Mutating a minibinder against a DUF1573 domain-containing protein

The target was a DUF1573 domain-containing protein from Bacteroidota, or possibly one domain of it: MKTIFLTIVSFCFSAFAYTQETNTVVTDNPNAPEISFDKEAHDFGKIEKAGNGSCIFKFTNIGKEPLTLTNVKASCGCTTPYWPKEPIESGKSAEIKVKYDTNRIGKFSKTISVYSNAKTSMKRLKISGEVYDPYDAGAPIKEESPFSPKAQ

The starting design was an 89-residue minibinder: QHFISYNMNGPDGRPRLLTRRQLRRVIRYLRRQIRIARRMGSPRARRIIRGIRLLIRRLRRAARRRNPRAMQRLMYWYDDANDALVNAQ

Computed backbone of the complex, before any changes:
């Protein structure tokens, strides 16, 4: 009995089983830039009509490679972001400035989407508050937007 | 389609109406957002669609009645709709 075919079949069987090299695509770059915000939400509280609706979101590149913000988008034209266009070097900080239109009476909650080349490629910031008119403070806002999550 | 926000204060700071052309543009945008949200299929997307349909009905009513205060409030809902869609994607 020639055991050569059993050896060949077993050898091919082992080669097939161990040549199943999963080229698991490791997409992680351990040196990739990463964005870290001091805060991700800002509550203006109550603001008078035409009052100061400006705030700052400070961030740091906590990765090794330069961080570039590719876009910063507000969820409405009532909110205007200003961001650095130049790369942010490792360990350096910068600011996103946000201005809300405080001529808009009522409660607000708005989202700013920050896009970058960071490992976390999109971060969401939030601003909230309430604009009131002191000359018409007796008429509270009664009807809530159907797009706001119900309280809790 | 790009989201366009409108200043709903007149020159004196009082609420204003949309023009007929602006109203048509707003409604066209909202109808496109319904189509986008329908493709998401989530319970949150379905709630957004119901809200947008209500908003369209209310916008048309405020325009027919020439009610600038109602129009201004509804255009704040229009901005909220865009925020809700951004957060649902």
């Amino acid at each position: 009995m020639k055991t050569i075919f059993l050896t060949i079949v077993s050898f091919c069987f082992s080669a097939f089983a161990y040549t199943q090299e999963t080229n698991t695509v490791v997409t992680d770059n351990p040196n990739a830039p990463e964005i870290s915000f001091d805060k991700e939400a800002h509550d203006f509280g109550k603001i008078e009509k035409a009052g100061n609706g400006s705030c700052i979101f400070k961030f740091t590149n906590i990765g090794k490679e330069p961080l570039t913000l590719t876009n910063v988008k507000a969820s409405c034209g009532c909110t205007t972001p200003y961001w650095p266009k130049e790369p942010i070097e490792s360990g350096k900080s910068a600011e996103i400035k946000v201005k809300y239109d405080t001529n808009r009476i009522g409660k607000f909650s708005k989202t700013i989407s920050v896009y970058s080349n960071a490992k976390t490629s999109m971060k969401r910031l939030k601003i909230s508050g309430e604009v009131y008119d002191p000359y018409d403070a007796g008429a509270p806002i009664k009807e809530e937007s159907p797009f706001s999550p119900k309280a809790q | 389609q790009h989201f366009i926000s409108y200043n709903m204060n007149g020159p004196d700071g009082r609420p204003r109406l949309l023009t007929r052309r602006q109203l048509r543009r707003v409604i066209r945008y909202l109808r496109r957002q319904i189509r986008i949200a329908r493709r998401m299929g989530s319970p949150r997307a379905r709630r957004i669609i119901r809200g947008i349909r209500l908003l369209i009905r209310r916008l048309r009513r405020a325009a027919r009645r020439r009610n600038p205060r109602a129009m201004q409030r509804l255009m704040y809902w229009y901005d909220d709709a865009n925020d809700a869609l951004v957060n649902a994607q």

The site combined loops and strands of the target: a loop around Ser75 and Cys76, a basic and polar surface including Arg104, Lys110 and Thr111, and a loop from Glu143 to Phe147. The binder met it mainly through helix 3, with help from helix 2. Every structure and binding outcome described here came from computation rather than experiment.

Each mutant was built from, and compared with, the best design so far, called the template. All mutated positions belonged to the binder.

The first mutant combined Phe3Tyr, Thr19Ser and Arg25Glu. Phe3, in a loop, only grazed target Ser75 and Cys76, while Thr19 in a loop and Arg25 in helix 1 made no lasting target contact. The mutations were predicted to strengthen binding, and all three entered the template. Tyr3 rested against target Cys76 and hydrogen-bonded to the backbone of target Gly77. Its added hydroxyl may have helped, but its effect could not be separated from the other changes.

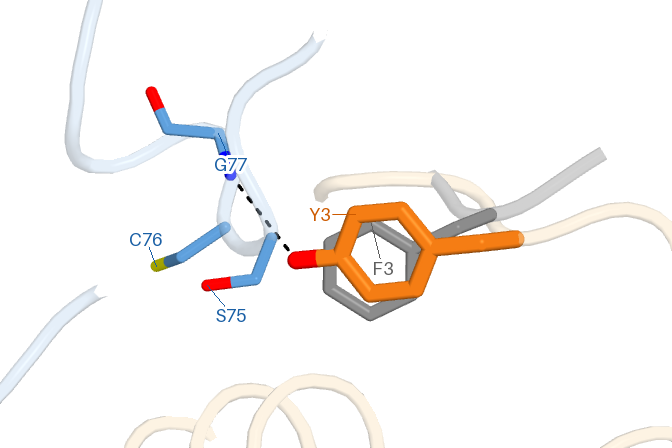
Phe3Tyr beside target Ser75, Cys76 and Gly77, with the old side chain gray, the new one orange and target residues blue. Throughout, dashed lines are the polar contacts of just the one model drawn; the discussion ignores those that don't recur across predictions.

Arg69Tyr, Trp77Phe and Ala81Leu all fell in helix 3. Arg69 had formed a salt bridge with target Asp136, Trp77 had lain along target Glu143 and Ser145 to Phe147, and Ala81 had touched target Phe147. This mutant was expected to be a weaker binder. Tyr69 lost the salt bridge, while Phe77 and Leu81 stayed against the target loop. Binder Ala84 parted from target Phe147, although new polar contacts appeared elsewhere. Either the lost charge pair or the added bulk at position 81 could have been responsible.

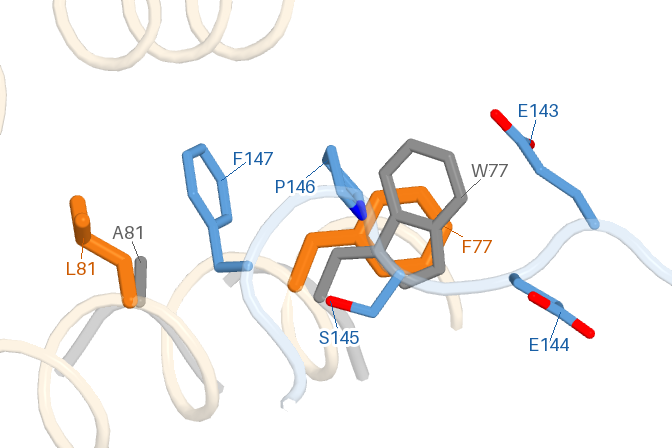
Trp77Phe and Ala81Leu with target Glu143 to Phe147.

Ala81Met alone replaced the methyl group facing target Phe147. It was predicted to weaken binding. Met81 still touched the ring, but binder Ala84 again lost contact with it, suggesting that a longer side chain kept the helix from settling closely there.

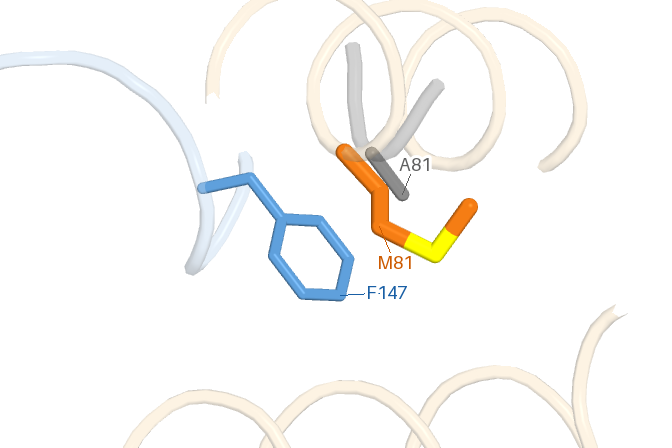
Ala81Met beside target Phe147.

Ser5Gln changed a loop residue that had brushed target Gly77 and Cys78. A weaker binder was expected. Gln5 leaned on target Gly77; elsewhere, binder Asp80 gained a salt bridge to target Arg104, and binder Asn87 lost a hydrogen bond to target Lys126. The longer side chain may have shifted the binder's seating.

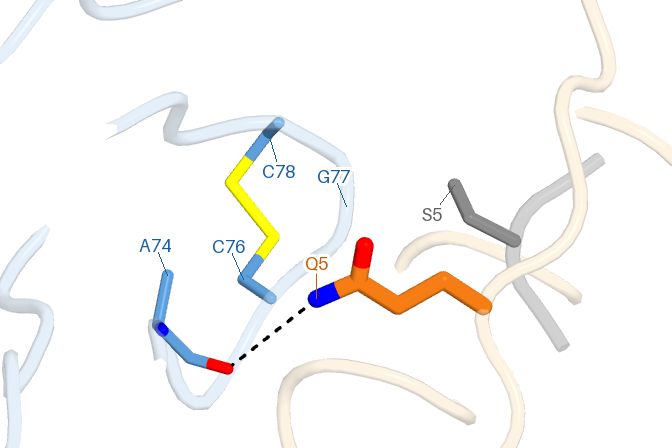
Ser5Gln with target Ala74, Cys76, Gly77 and Cys78.

Arg58Asn, Tyr76Gln and Asp80Asn came together. Arg58 in helix 2 had paired with target Glu143. In helix 3, Tyr76 had lain against target Arg104, and Asp80 had engaged target Lys110, Ser145 and Phe147. The set was predicted to weaken binding greatly. No reliable bound arrangement emerged, so new contacts could not be read. Removing the charges behind the salt bridges to target Glu143 and Lys110 was a plausible cause, as was losing the aromatic ring.

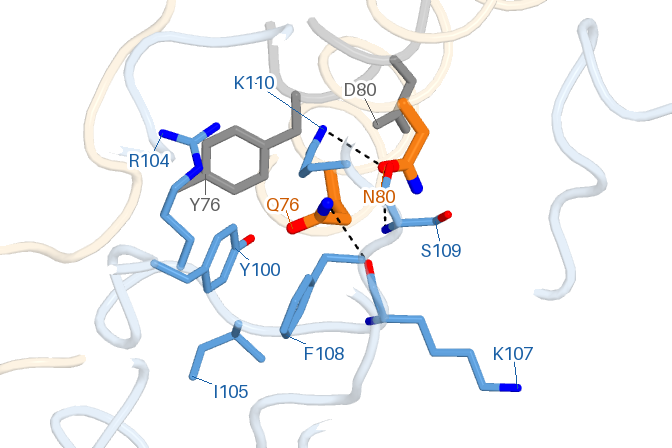
Asp80Asn and Tyr76Gln with target residues including Arg104, Ile105 and Lys110.

In helix 2, Arg50Lys, Gly51Ile and Ile52Val altered consecutive residues. Arg50 had no stable target partner, Gly51 had skimmed target Pro146 and Phe147, and Ile52 had pressed against that phenylalanine. The mutant was expected to be a much weaker binder, and its placement was uncertain. A branched side chain in place of glycine might have crowded the target loop, while the shorter valine might have covered the ring less well.

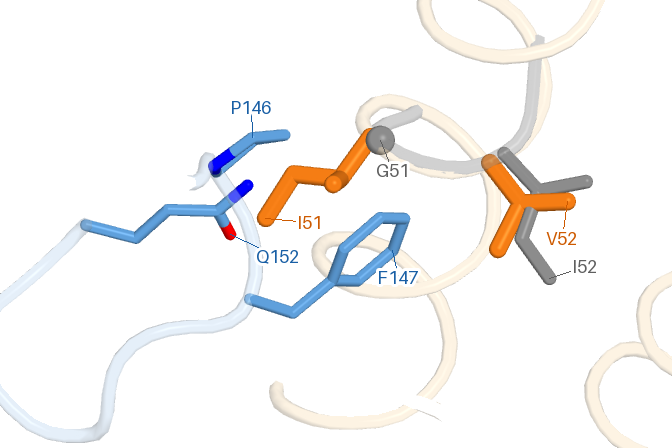
Gly51Ile and Ile52Val, laid onto the template's pose, with target Pro146, Phe147 and Gln152.

Val86Glu changed a residue near the end of helix 3 whose backbone had hydrogen-bonded to target Arg124. The prediction was weaker binding. Glu86 made only glancing contact with target Ser75 and Arg124, forming no salt bridge. Hydrogen bonds from binder Asp83 to target Thr111 and from binder Asn87 to target Lys126 also disappeared, so the glutamate probably unsettled this end of the helix.

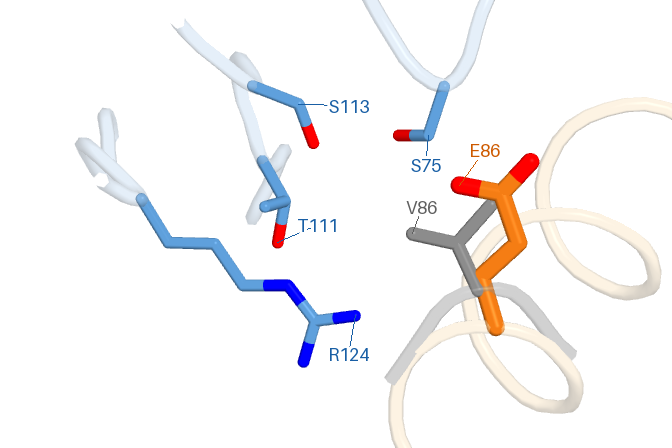
Val86Glu with target Ser75, Thr111, Ser113 and Arg124.

Another mutant carried Tyr76Arg, Asn82Ile and Val86Ala. The original residues had contacted the target at Arg104, the backbone of Ser75, and Arg124, respectively. Binding was predicted to weaken sharply, and the complex could not be modelled with confidence. Arg76 might have repelled target Arg104, and an isoleucine side chain could not have replaced the hydrogen bond of Asn82.

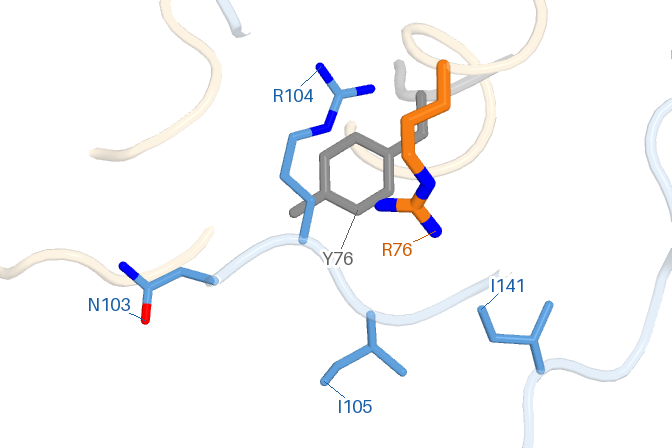
Tyr76Arg with target Asn103, Arg104, Ile105 and Ile141.

Arg73Tyr, Ala81Leu and Asn87Gly were spread along helix 3. Arg73 had formed a salt bridge with target Glu143, Ala81 had met target Phe147, and Asn87 had hydrogen-bonded to target Thr111 and Lys126. A far weaker binder was expected. Without a trustworthy structure the cause remained open, but lost polar contacts, crowding at position 81 and helix fraying at the glycine were all candidates.

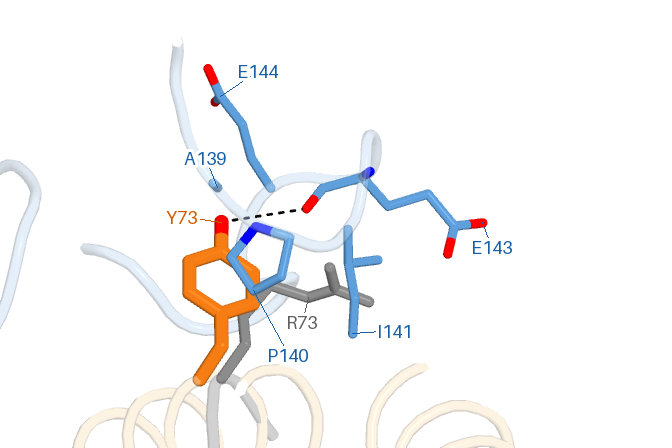
Arg73Tyr with target Ala139, Pro140, Ile141, Glu143 and Glu144.

Arg73Leu, Tyr76His and Asp79Glu followed. Arg73 had paired with target Glu143 and Tyr76 had flanked target Arg104, while Asp79 had formed a salt bridge with that same arginine and touched target Cys76. Together they were predicted to weaken binding severely, leaving no well-defined complex. Glu79 kept its charge but may have reached too far, and the other mutations removed a positive charge and shrank an aromatic surface.

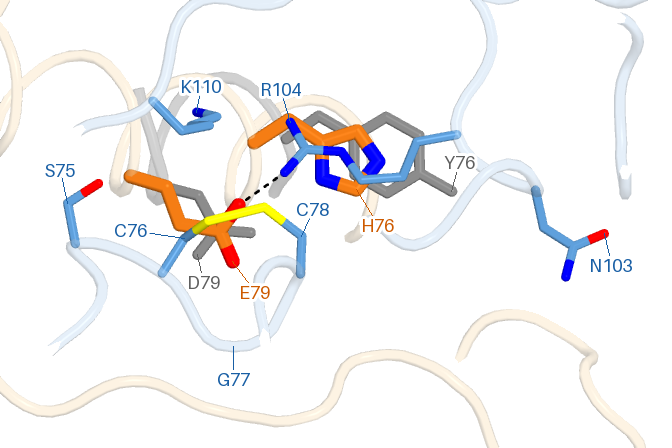
Asp79Glu and Tyr76His with target residues including Cys76, Arg104 and Lys110.

Arg69Met, Ala81Asp and Asn87Ile replaced, in order, partners of target Asp136, of target Phe147, and of target Thr111 and Lys126. This design was expected to be a much weaker binder. Its position on the target was unresolved. A carboxylate against a nonpolar ring would probably be costly, and neither Met69 nor Ile87 could have reproduced the original polar contacts.

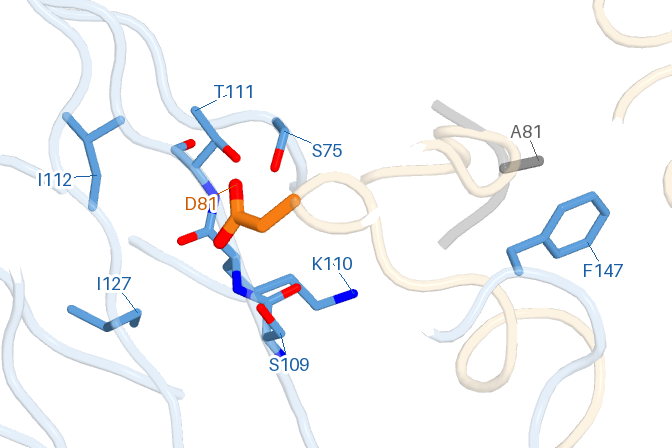
Ala81Asp, laid onto the template's pose, with target residues including Lys110, Thr111 and Phe147.

Next came Arg47His, Tyr76Asp and Asp83Ile. Arg47 in helix 2 had scarcely reached target Gln152, Tyr76 had rested on target Arg104, and Asp83 in helix 3 had hydrogen-bonded to target Ser75 and to both side chain and backbone of target Thr111. The combination was predicted to weaken binding greatly, and no dependable pose was found. Isoleucine could not have sustained that network, and any attraction between Asp76 and target Arg104 was apparently insufficient to compensate.

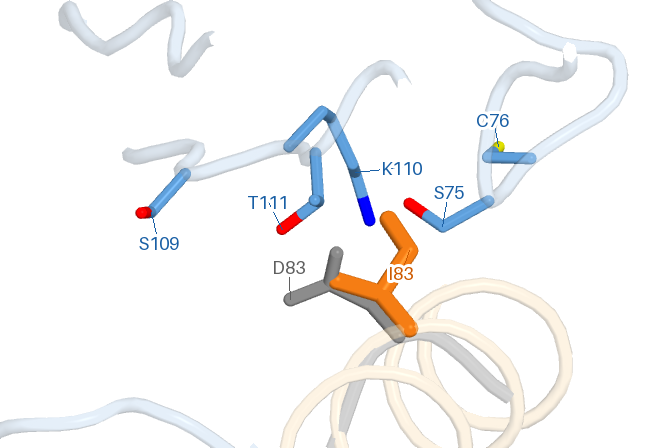
Asp83Ile, laid onto the template's pose, with target Ser75, Cys76 and Ser109 to Thr111.

Tyr3Phe, Asp12Asn and Asn67Asp were all loop mutations. Tyr3 had contacted target Cys76 and the backbone of target Gly77, whereas the other two had no persistent target partners. Predicted binding was about the same, and the template was kept. Phe3 still lay against target Cys76 but lacked the hydrogen bond, suggesting that the hydroxyl mattered little, unless the accompanying mutations offset its loss.

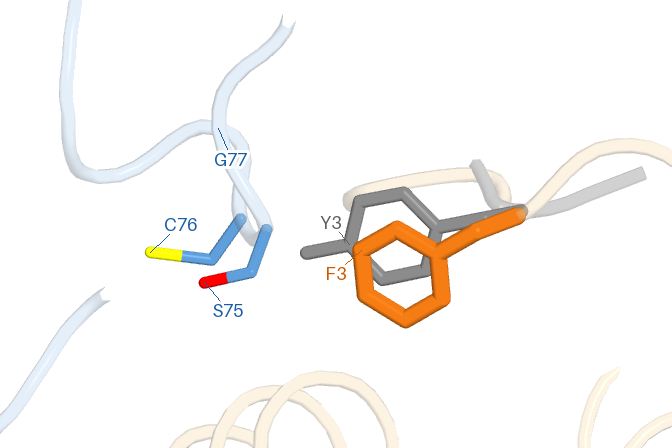
Tyr3Phe beside target Ser75, Cys76 and Gly77.

Ala37Leu enlarged a helix 1 residue that had no regular contact with the target. The mutant was expected to be a stronger binder and became the template. Leu37 also stayed clear of the target, so contacts did not explain the gain. Better packing within the binder was one possibility.

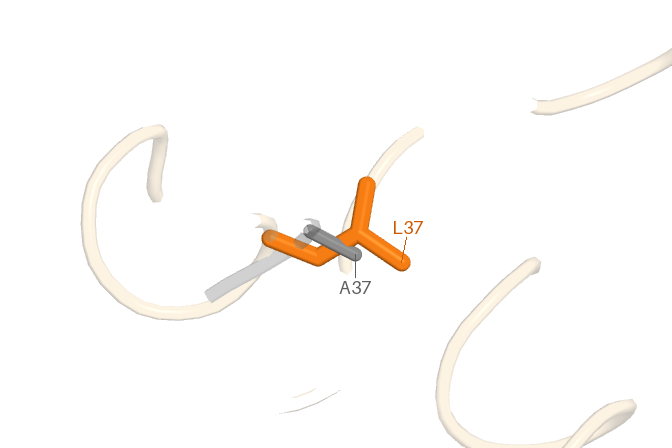
Ala37Leu, with no target residue close enough to be drawn.

Ala81Leu was then made alone, at the position facing target Phe147. It was predicted to weaken binding by a wide margin. Leu81 kept that contact, but binder Asn82 lost its hydrogen bond to target Ser75, and binder Tyr3 moved from target Cys76 toward target Lys73 to Ser75. As with methionine, the extra bulk appeared to disturb the fit.

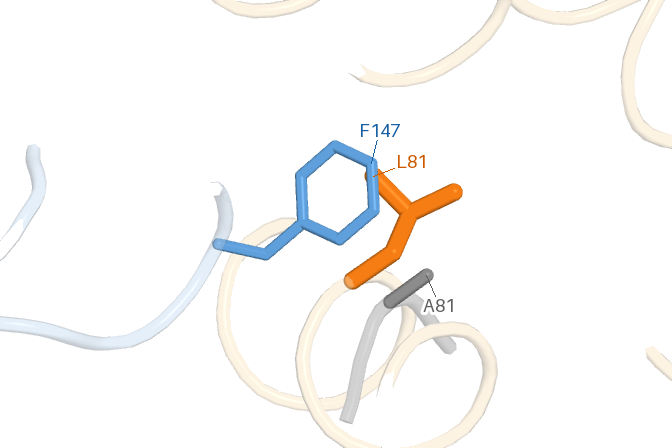
Ala81Leu beside target Phe147.

Gln22Glu added a negative charge in helix 1, where the glutamine had made no lasting target contact. Binding was predicted to be essentially unchanged, and the mutation was not retained. Glu22 found no target partner either, consistent with a position outside the interface.

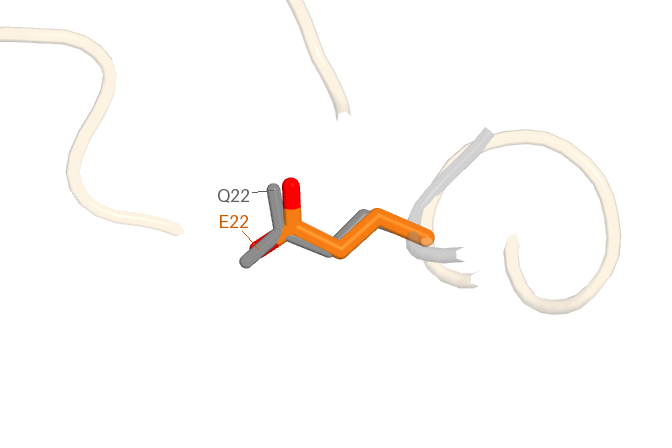
Gln22Glu, with no target residue near enough to be shown.

Asp12Asn, Trp77Phe and Ala88Leu were tried together. The loop residues Asp12 and Ala88 had no stable target contacts, and in this template Trp77 lay along target Glu143 to Pro146. The mutations were predicted to strengthen binding and were carried forward. Phe77 covered the same stretch and also reached target Phe147, while Asn12 and Leu88 remained unengaged. The smaller ring may have fitted the loop better, but Trp77Phe was never tested alone and had also appeared in a mutant predicted to be weaker.

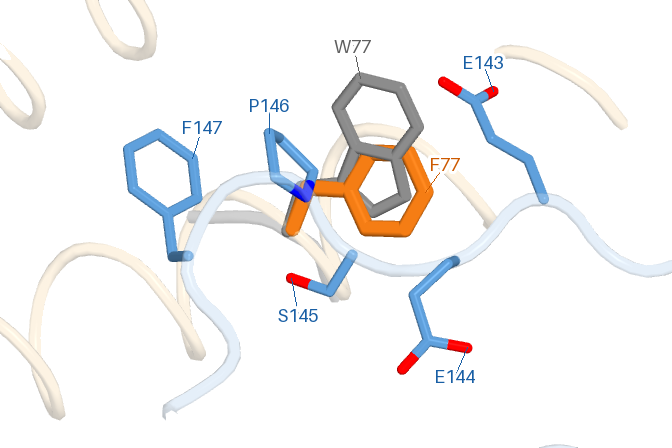
Trp77Phe with target Glu143 to Phe147.

Ser5Ala removed the hydroxyl from a serine that by now sat against target Gly77 and hydrogen-bonded to its backbone. The result was expected to be a far weaker binder. Ala5 hardly met target Gly77, and although binder Tyr3 picked up a hydrogen bond to that backbone, it seemed a poor substitute. Together with Ser5Gln, this suggested that the position needed both small size and a hydrogen-bonding group.

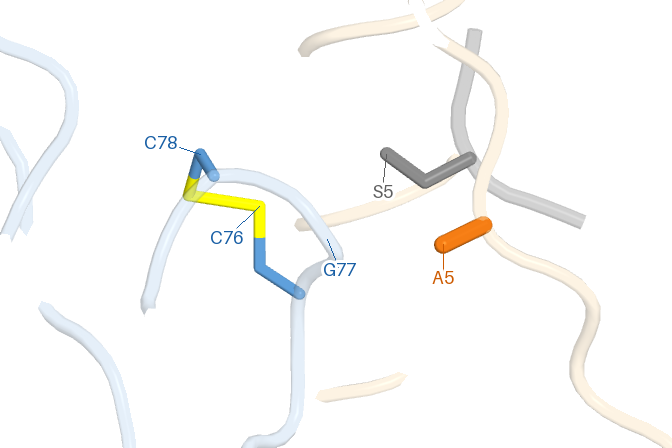
Ser5Ala beside target Cys76, Gly77 and Cys78.

The best design overall carried Phe3Tyr, Asp12Asn, Thr19Ser, Arg25Glu, Ala37Leu, Trp77Phe and Ala88Leu. It was expected to be a much stronger binder than the starting design, and its interface was modelled with confidence.

Its sequence was: QHYISYNMNGPNGRPRLLSRRQLREVIRYLRRQIRILRRMGSPRARRIIRGIRLLIRRLRRAARRRNPRAMQRLMYFYDDANDALVNLQ

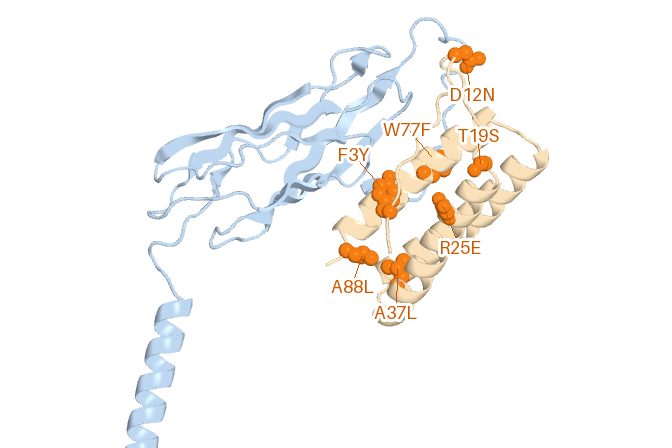
The final complex, with the target pale blue, the binder pale orange and side chains that differ from the start as orange spheres.

For this target, the predictions favored a helix 3 with an acidic and polar face. Binder Asp79 and Asp80 paired with target Arg104 and Lys110, while binder Asn82, Asp83 and Asn87 supplied hydrogen bonds to the patch formed by target Ser75, Thr111 and Lys126. Binder Tyr76 lay against target Arg104, and binder Arg58 paired with target Glu143. These positions were mutated only in combinations, so the evidence supported the network more firmly than any one member.

Around target Phe147, the predictions favored close nonpolar packing from binder Ile52, Leu55, an aromatic ring at position 77 and a small alanine at 81. Near target Cys76 and Gly77, they favored serine at binder position 5 and accepted either tyrosine or phenylalanine at 3. They disfavored bulk at 81, glutamate at 86, and combinations that stripped away the polar contacts. Leucine at 37 showed that predicted binding could also improve through a residue outside the interface.